# An antibody Fv against CusF: a design review

## The starting design

The target is the copper-binding protein CusF from Alphaproteobacteria, possibly a single domain of it. All structures and outcomes here are a model's predictions, not experimental measurements.

Target sequence: MKGMSGMAGMDKKAPAAKTGQGVGVITAIDAKANKLTIQHGPIPAVGWPAMTVAFKANPPTLLRGLRVGQRIGFDVKTQGMAAEVTAVRPQ

Starting Fv: VH: EVQLLESGPELVRLGASVKVSCKASGYIFGEYVDYWVKQSHGKSLEWIGYILPDFDKTSYNQKFKGKATLTVDKSSSTAFMHLNSLTSEDSAVYYCARHFSDPTTGEEVWYWGQGTSVTVSS VL: DIVMTQAAPSVPVTPGESVSISCRSSKSLYIIGYGNSLYWFLQRPGQSPQLLIYRASNRASGVPDRFSGSGSGTAFTLRISKVEAEDVGVYYCMQRSGGRLTFGGGTKLDVK

Residues are numbered sequentially along each chain, not by an antibody scheme.

The heavy chain sits against CusF's strands and an adjoining loop. In CDR-H2, F55 packs on target V23, G24 and R71, K57 on V23, Y50 on P42, and L52 on G41 and P42. Heavy-chain E31 and D54 form salt bridges with target R71, while E31, S101 and P103 gather around target Q39.

The light chain covers the neighbouring surface: I31 and Y34 lie on target P49 and M51, I32 meets M81, and G98 shares a backbone hydrogen bond with G47.

## The surface around target P42 and P49

Light-chain R96D is predicted to bind better. The CDR-L3 arginine packs on target P49 and hydrogen-bonds to the backbone of A50; aspartate keeps only the packing. Heavy-chain V33 gains contact with target P42, and light-chain I31 loses M51. A shorter side chain may let the surfaces settle together, though the contacts offer no clear explanation. This variant becomes the current lead.

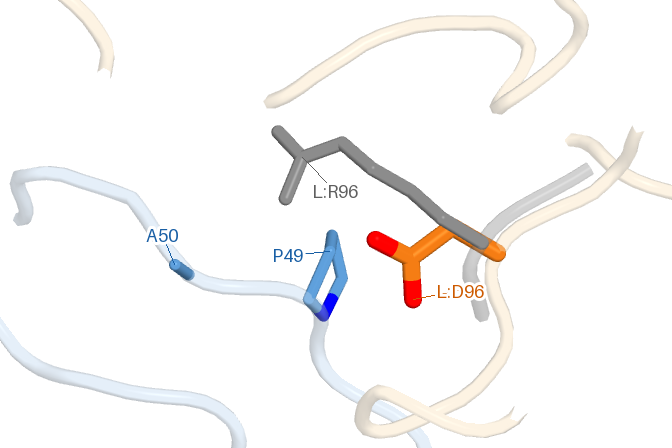
Light-chain R96D beside target P49 and A50, with the old side chain gray, the new one orange and target residues blue. Dashes in these pictures mark polar contacts in a single prediction; a bond that most other predictions lack is treated as absent in the text.

Heavy-chain F55Y with light-chain D96W is predicted to bind far worse. In the current lead, F55 lies on target V23, G24, R71 and Q91, and D96 on P49. The variant cannot be placed reliably, so its contacts are unknown. The added hydroxyl or the bulky indole could be responsible, and neither is kept.

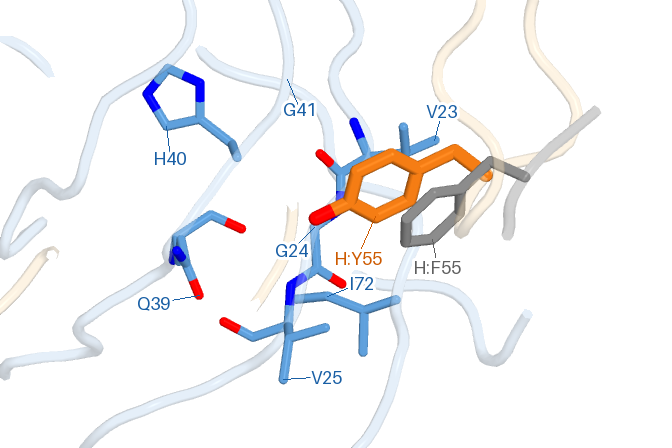
Heavy-chain F55Y, laid onto the earlier pose, near target V23, G24, V25 and Q39 to G41.

With heavy-chain E31I and V33I, predicted binding is essentially unchanged. I31 preserves the glutamate's packing on target V25 and Q39, adding H40 and a backbone hydrogen bond to Q39. I33 keeps P42 and reaches A50. The extra contacts bring no net benefit, but they suggest that position 31 need not be charged. The current lead stays.

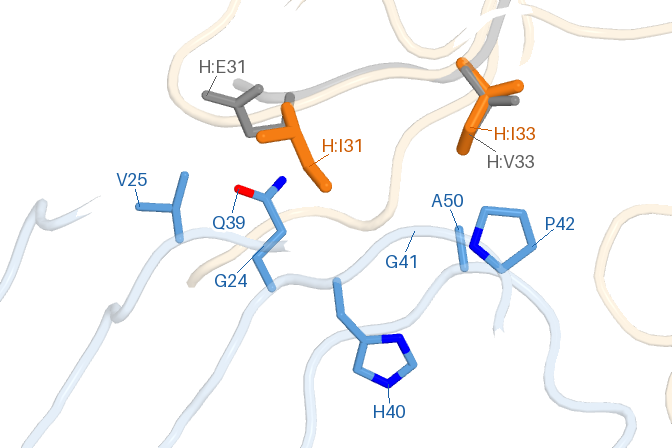
Heavy-chain E31I and V33I with target V25, Q39, H40, P42 and A50.

Light-chain S37N and D96E together are predicted to destabilize the complex severely. Beforehand, S37 grazes target P49 and D96 packs against it; afterwards, the model finds no dependable binding mode. Both replacements are longer polar side chains, so crowding around the proline is plausible despite the preserved charge. The pair is dropped.

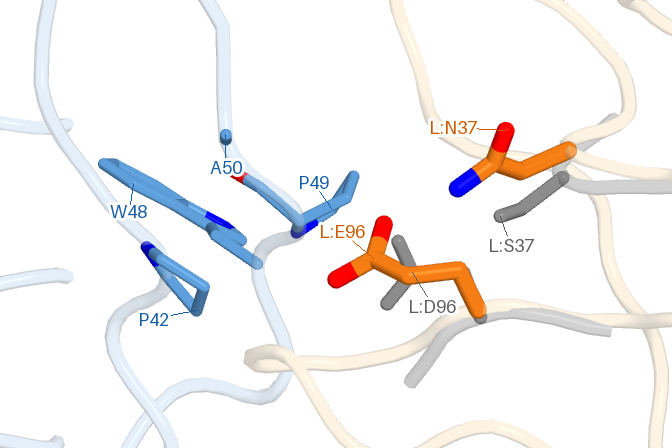
Light-chain D96E and S37N, laid onto the earlier pose, beside target P42, W48, P49 and A50.

## CDR-H3 and the flanking loops

Combining heavy-chain S101N with light-chain G98D is expected to hurt badly. Both original residues bind through their backbones, S101 to target Q39 and G98 to G47, and the variant has no trustworthy pose. Larger side chains could obstruct either close approach. Both mutations are set aside.

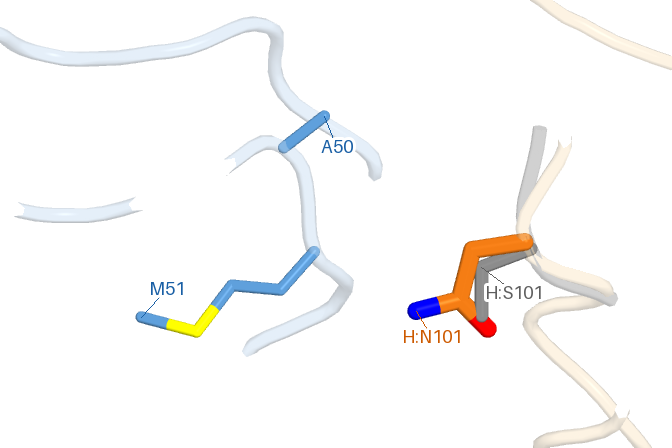
Heavy-chain S101N, laid onto the earlier pose, near target A50 and M51.

Heavy-chain S101T with D102G is predicted to bind far better. Serine's backbone bond to target Q39 gives way to threonine packing on M51 and hydrogen-bonding to T52 through both backbone and side chain. Where D102 has no stable contact, glycine bonds to T52 through its backbone. Heavy-chain P103 also gains a backbone bond to target T27.

Threonine offers a methyl for the methionine and a hydroxyl for T52, while glycine probably lets CDR-H3 lie close to the strand. Their separate contributions are unknown, and both enter the current lead.

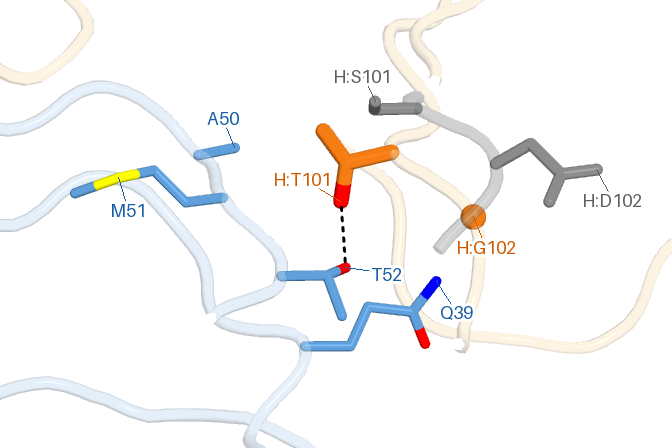
Heavy-chain S101T and D102G with target Q39, A50, M51 and T52.

Predicted binding is sharply reduced by heavy-chain F55M with light-chain I31L. F55 sets a flat ring on the target's V23, G24, R71 and Q91, and I31 rests on P49. No convincing pose emerges for the replacements. Both remain hydrophobic, which suggests that shape matters at one site or both. Neither is retained.

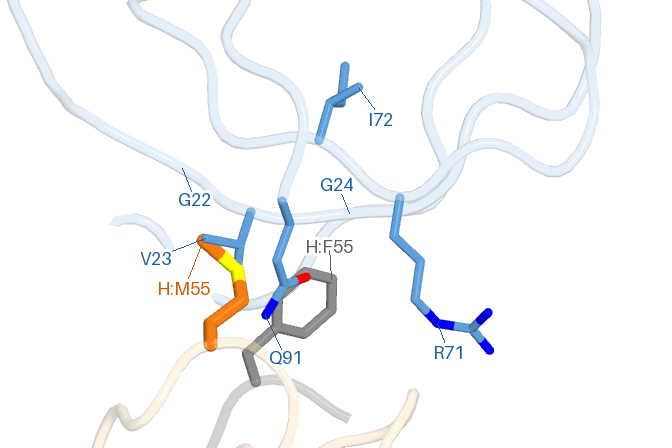
Heavy-chain F55M, laid onto the earlier pose, among target G22, V23, G24, R71, I72 and Q91.

Heavy-chain G102Y alone is predicted to bind much worse. Glycine's backbone bond to target T52 disappears, and tyrosine finds no lasting partner. The pose shifts, heavy-chain T101 loses its M51 packing and side-chain bond to T52, and heavy-chain K57 leaves V23. This isolated change suggests that the loop needs glycine's small size or flexibility, so G102 stays.

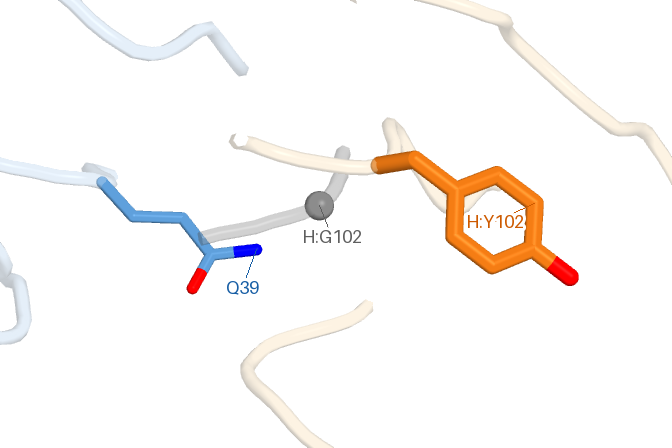
Heavy-chain G102Y near target Q39.

The pairing of heavy-chain G102R and light-chain I31F is also expected to hurt greatly. Arginine only brushes target T52 where glycine bonds to it, and phenylalanine packs on G47 instead of P49. Heavy-chain P103 loses its bond to T27. New hydrogen bonds from heavy-chain T101 to the T52 backbone and from light-chain I32 to W48 apparently fail to compensate. The current lead is unchanged.

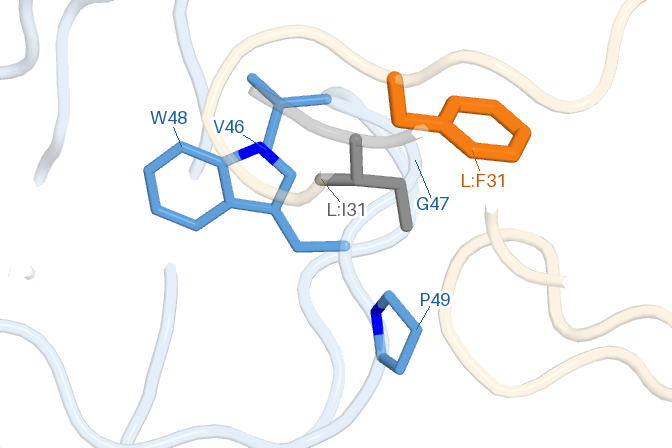
Light-chain I31F beside target V46, G47, W48 and P49.

## The heavy chain around target V23, Q39 and R71

Heavy-chain L52F with F100Y is predicted to stabilize the complex. Leucine covers target G41 and P42, whereas phenylalanine spans V23, H40 and G41. Position 100 only skims Q39 with either ring. Heavy-chain D54 trades packing on R71 for a backbone bond, heavy-chain F55 gains V25, and light-chain G98 gains a backbone bond with W48, although heavy-chain V33 loses P42.

The broader ring at 52 may fill this patch more fully, but it is not tested alone. Both mutations join the current lead.

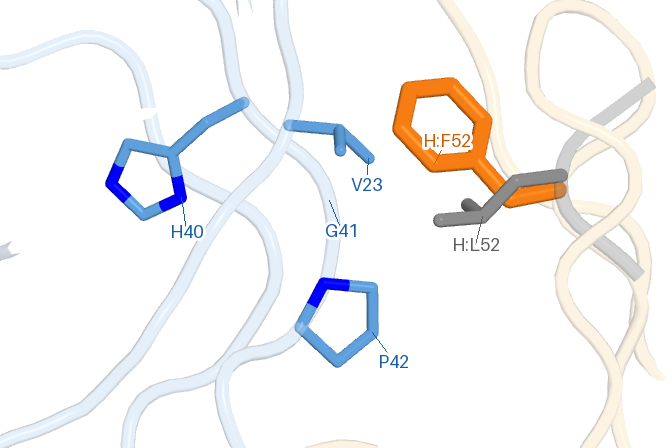
Heavy-chain L52F against target V23, H40, G41 and P42.

For heavy-chain Y35D, predicted binding is drastically reduced. Tyrosine makes only marginal contact with target P42, yet with aspartate no credible pose is found. So light a contact does not explain the result; the ring may instead support the antibody's own loops or chain pairing. Y35 is kept.

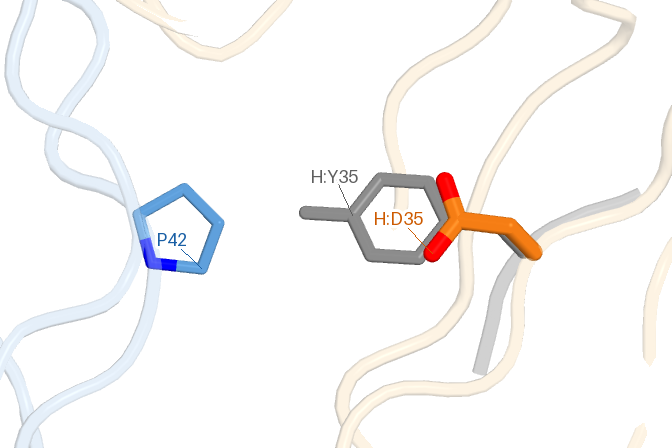
Heavy-chain Y35D, laid onto the earlier pose, near target P42.

Heavy-chain D54K with light-chain S97L is predicted to bind far worse. D54 holds target R71 by a salt bridge and a backbone bond. The variant docks differently, with lysine packing on W48 and M81 and hydrogen-bonding to T78 and the G80 backbone. Leucine loses the serine's faint contact with G47. Placing a positive charge opposite R71 plausibly disfavors the original pose, though S97L may contribute. Neither goes forward.

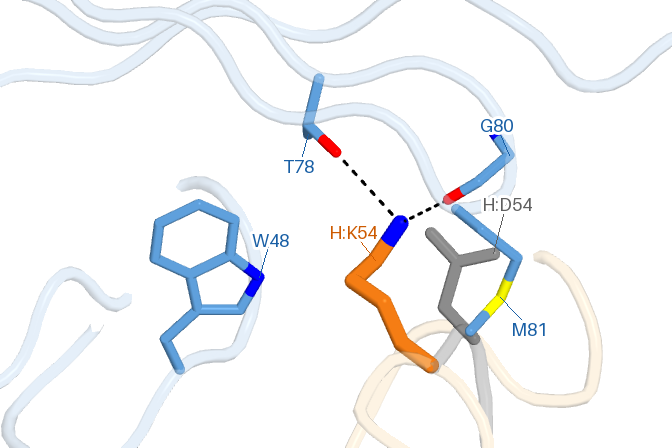
Heavy-chain D54K with target W48, T78, G80 and M81, the earlier binder laid onto the new pose.

Heavy-chain G30T and G102L are predicted to destabilize the complex markedly. G30 lightly touches target Q39 and G102 bonds to T52, but neither replacement holds a contact. Heavy-chain E31 leaves V25 and Q39, and T101 loses its backbone bond to T52. The light chain gains contacts with G47, W48 and M81, yet the pattern again fits a need for glycine at 102. The variant is discarded.

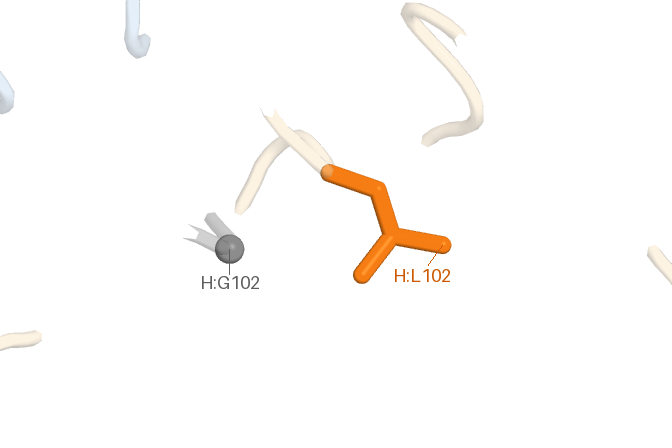
Heavy-chain G102L, with no target residue close enough to be drawn.

## The light chain along the G47 to P49 loop

With light-chain I31F and S37L, the design is predicted to bind much worse. Position 31 moves from target W48 and P49 to G47 and W48, while leucine packs on the P49 that serine only grazes. Light-chain Y34 gains V53, but the backbone bonds from heavy-chain T101 to T52 and light-chain G98 to W48 are lost. The added bulk may push these backbones apart, and the current lead stands.

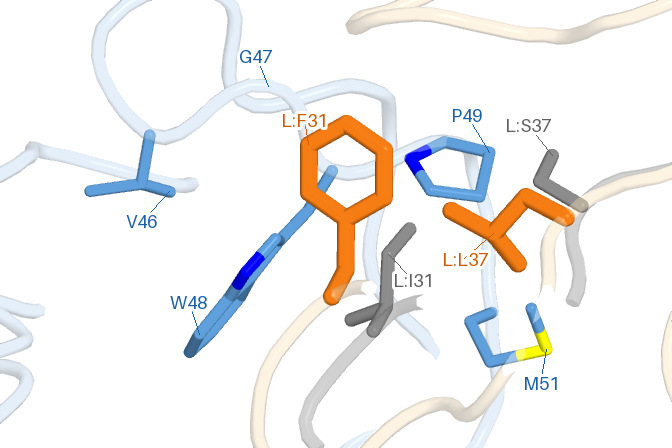
Light-chain I31F and S37L with target V46 to P49 and M51.

Heavy-chain Y100R with light-chain G98A is expected to hurt. Arginine, like tyrosine, scarcely reaches target Q39. Alanine adds packing on P44 and G47 and retains the G47 backbone bond, but loses the one with W48. Heavy-chain T101 also loses its backbone bond to T52. The new packing seems a poor exchange for these bonds, though either mutation could be responsible. Neither is adopted.

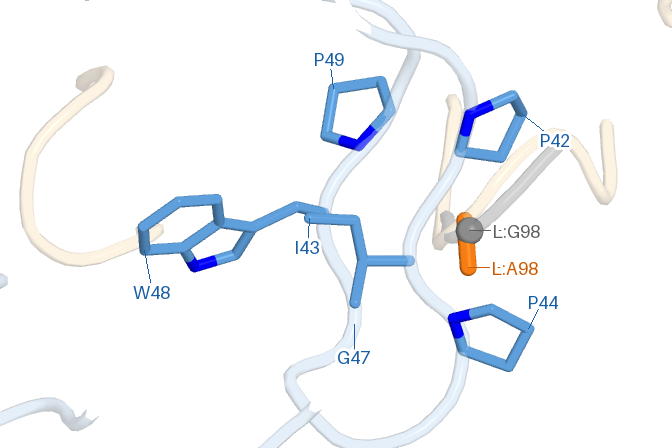
Light-chain G98A beside target P42 to P44 and G47 to P49.

## The complete interface

The best design carries light-chain R96D and heavy-chain L52F, F100Y, S101T and D102G. It is predicted to bind far better than the starting Fv, with a confidently modelled interface.

Final Fv: VH: EVQLLESGPELVRLGASVKVSCKASGYIFGEYVDYWVKQSHGKSLEWIGYIFPDFDKTSYNQKFKGKATLTVDKSSSTAFMHLNSLTSEDSAVYYCARHYTGPTTGEEVWYWGQGTSVTVSS VL: DIVMTQAAPSVPVTPGESVSISCRSSKSLYIIGYGNSLYWFLQRPGQSPQLLIYRASNRASGVPDRFSGSGSGTAFTLRISKVEAEDVGVYYCMQDSGGRLTFGGGTKLDVK

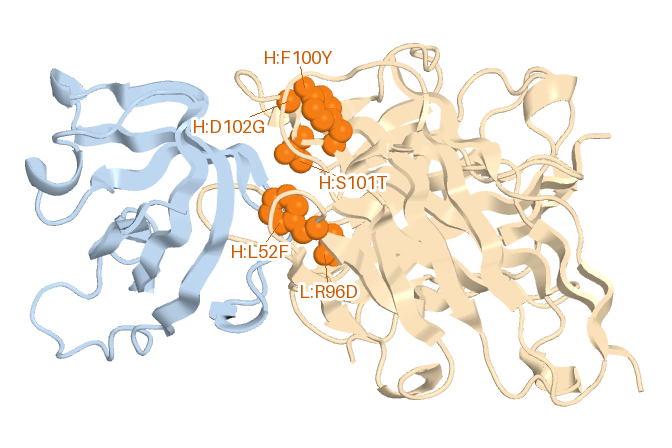
The final complex, with the target pale blue, the binder pale orange and side chains that differ from the start as orange spheres.

## What CusF wants from a binder

The predictions favor a CDR-H3 lying close to target T27, Q39, M51 and T52, with threonine at heavy-chain 101 for packing and hydrogen bonding, glycine at 102, and P103 meeting T27. In CDR-H2, they favor phenylalanines at 52 and 55 over the target's V23 patch and aspartate at 54 facing R71. Heavy-chain 31 appears more tolerant.

On the light chain, the favored arrangement has I31 and Y34 against target P49, I32 against M81, a short aspartate at 96, and glycine at 98 bonding to the G47 and W48 backbones.

The clearest things to avoid are a large side chain at heavy-chain 102 and aspartate in place of heavy-chain Y35. Paired mutations also caution against a positive charge at heavy-chain 54, replacing heavy-chain F55, and extra bulk at light-chain 31, 37, 96 or 98. Across these models, added packing tends not to repay the loss of backbone hydrogen bonds.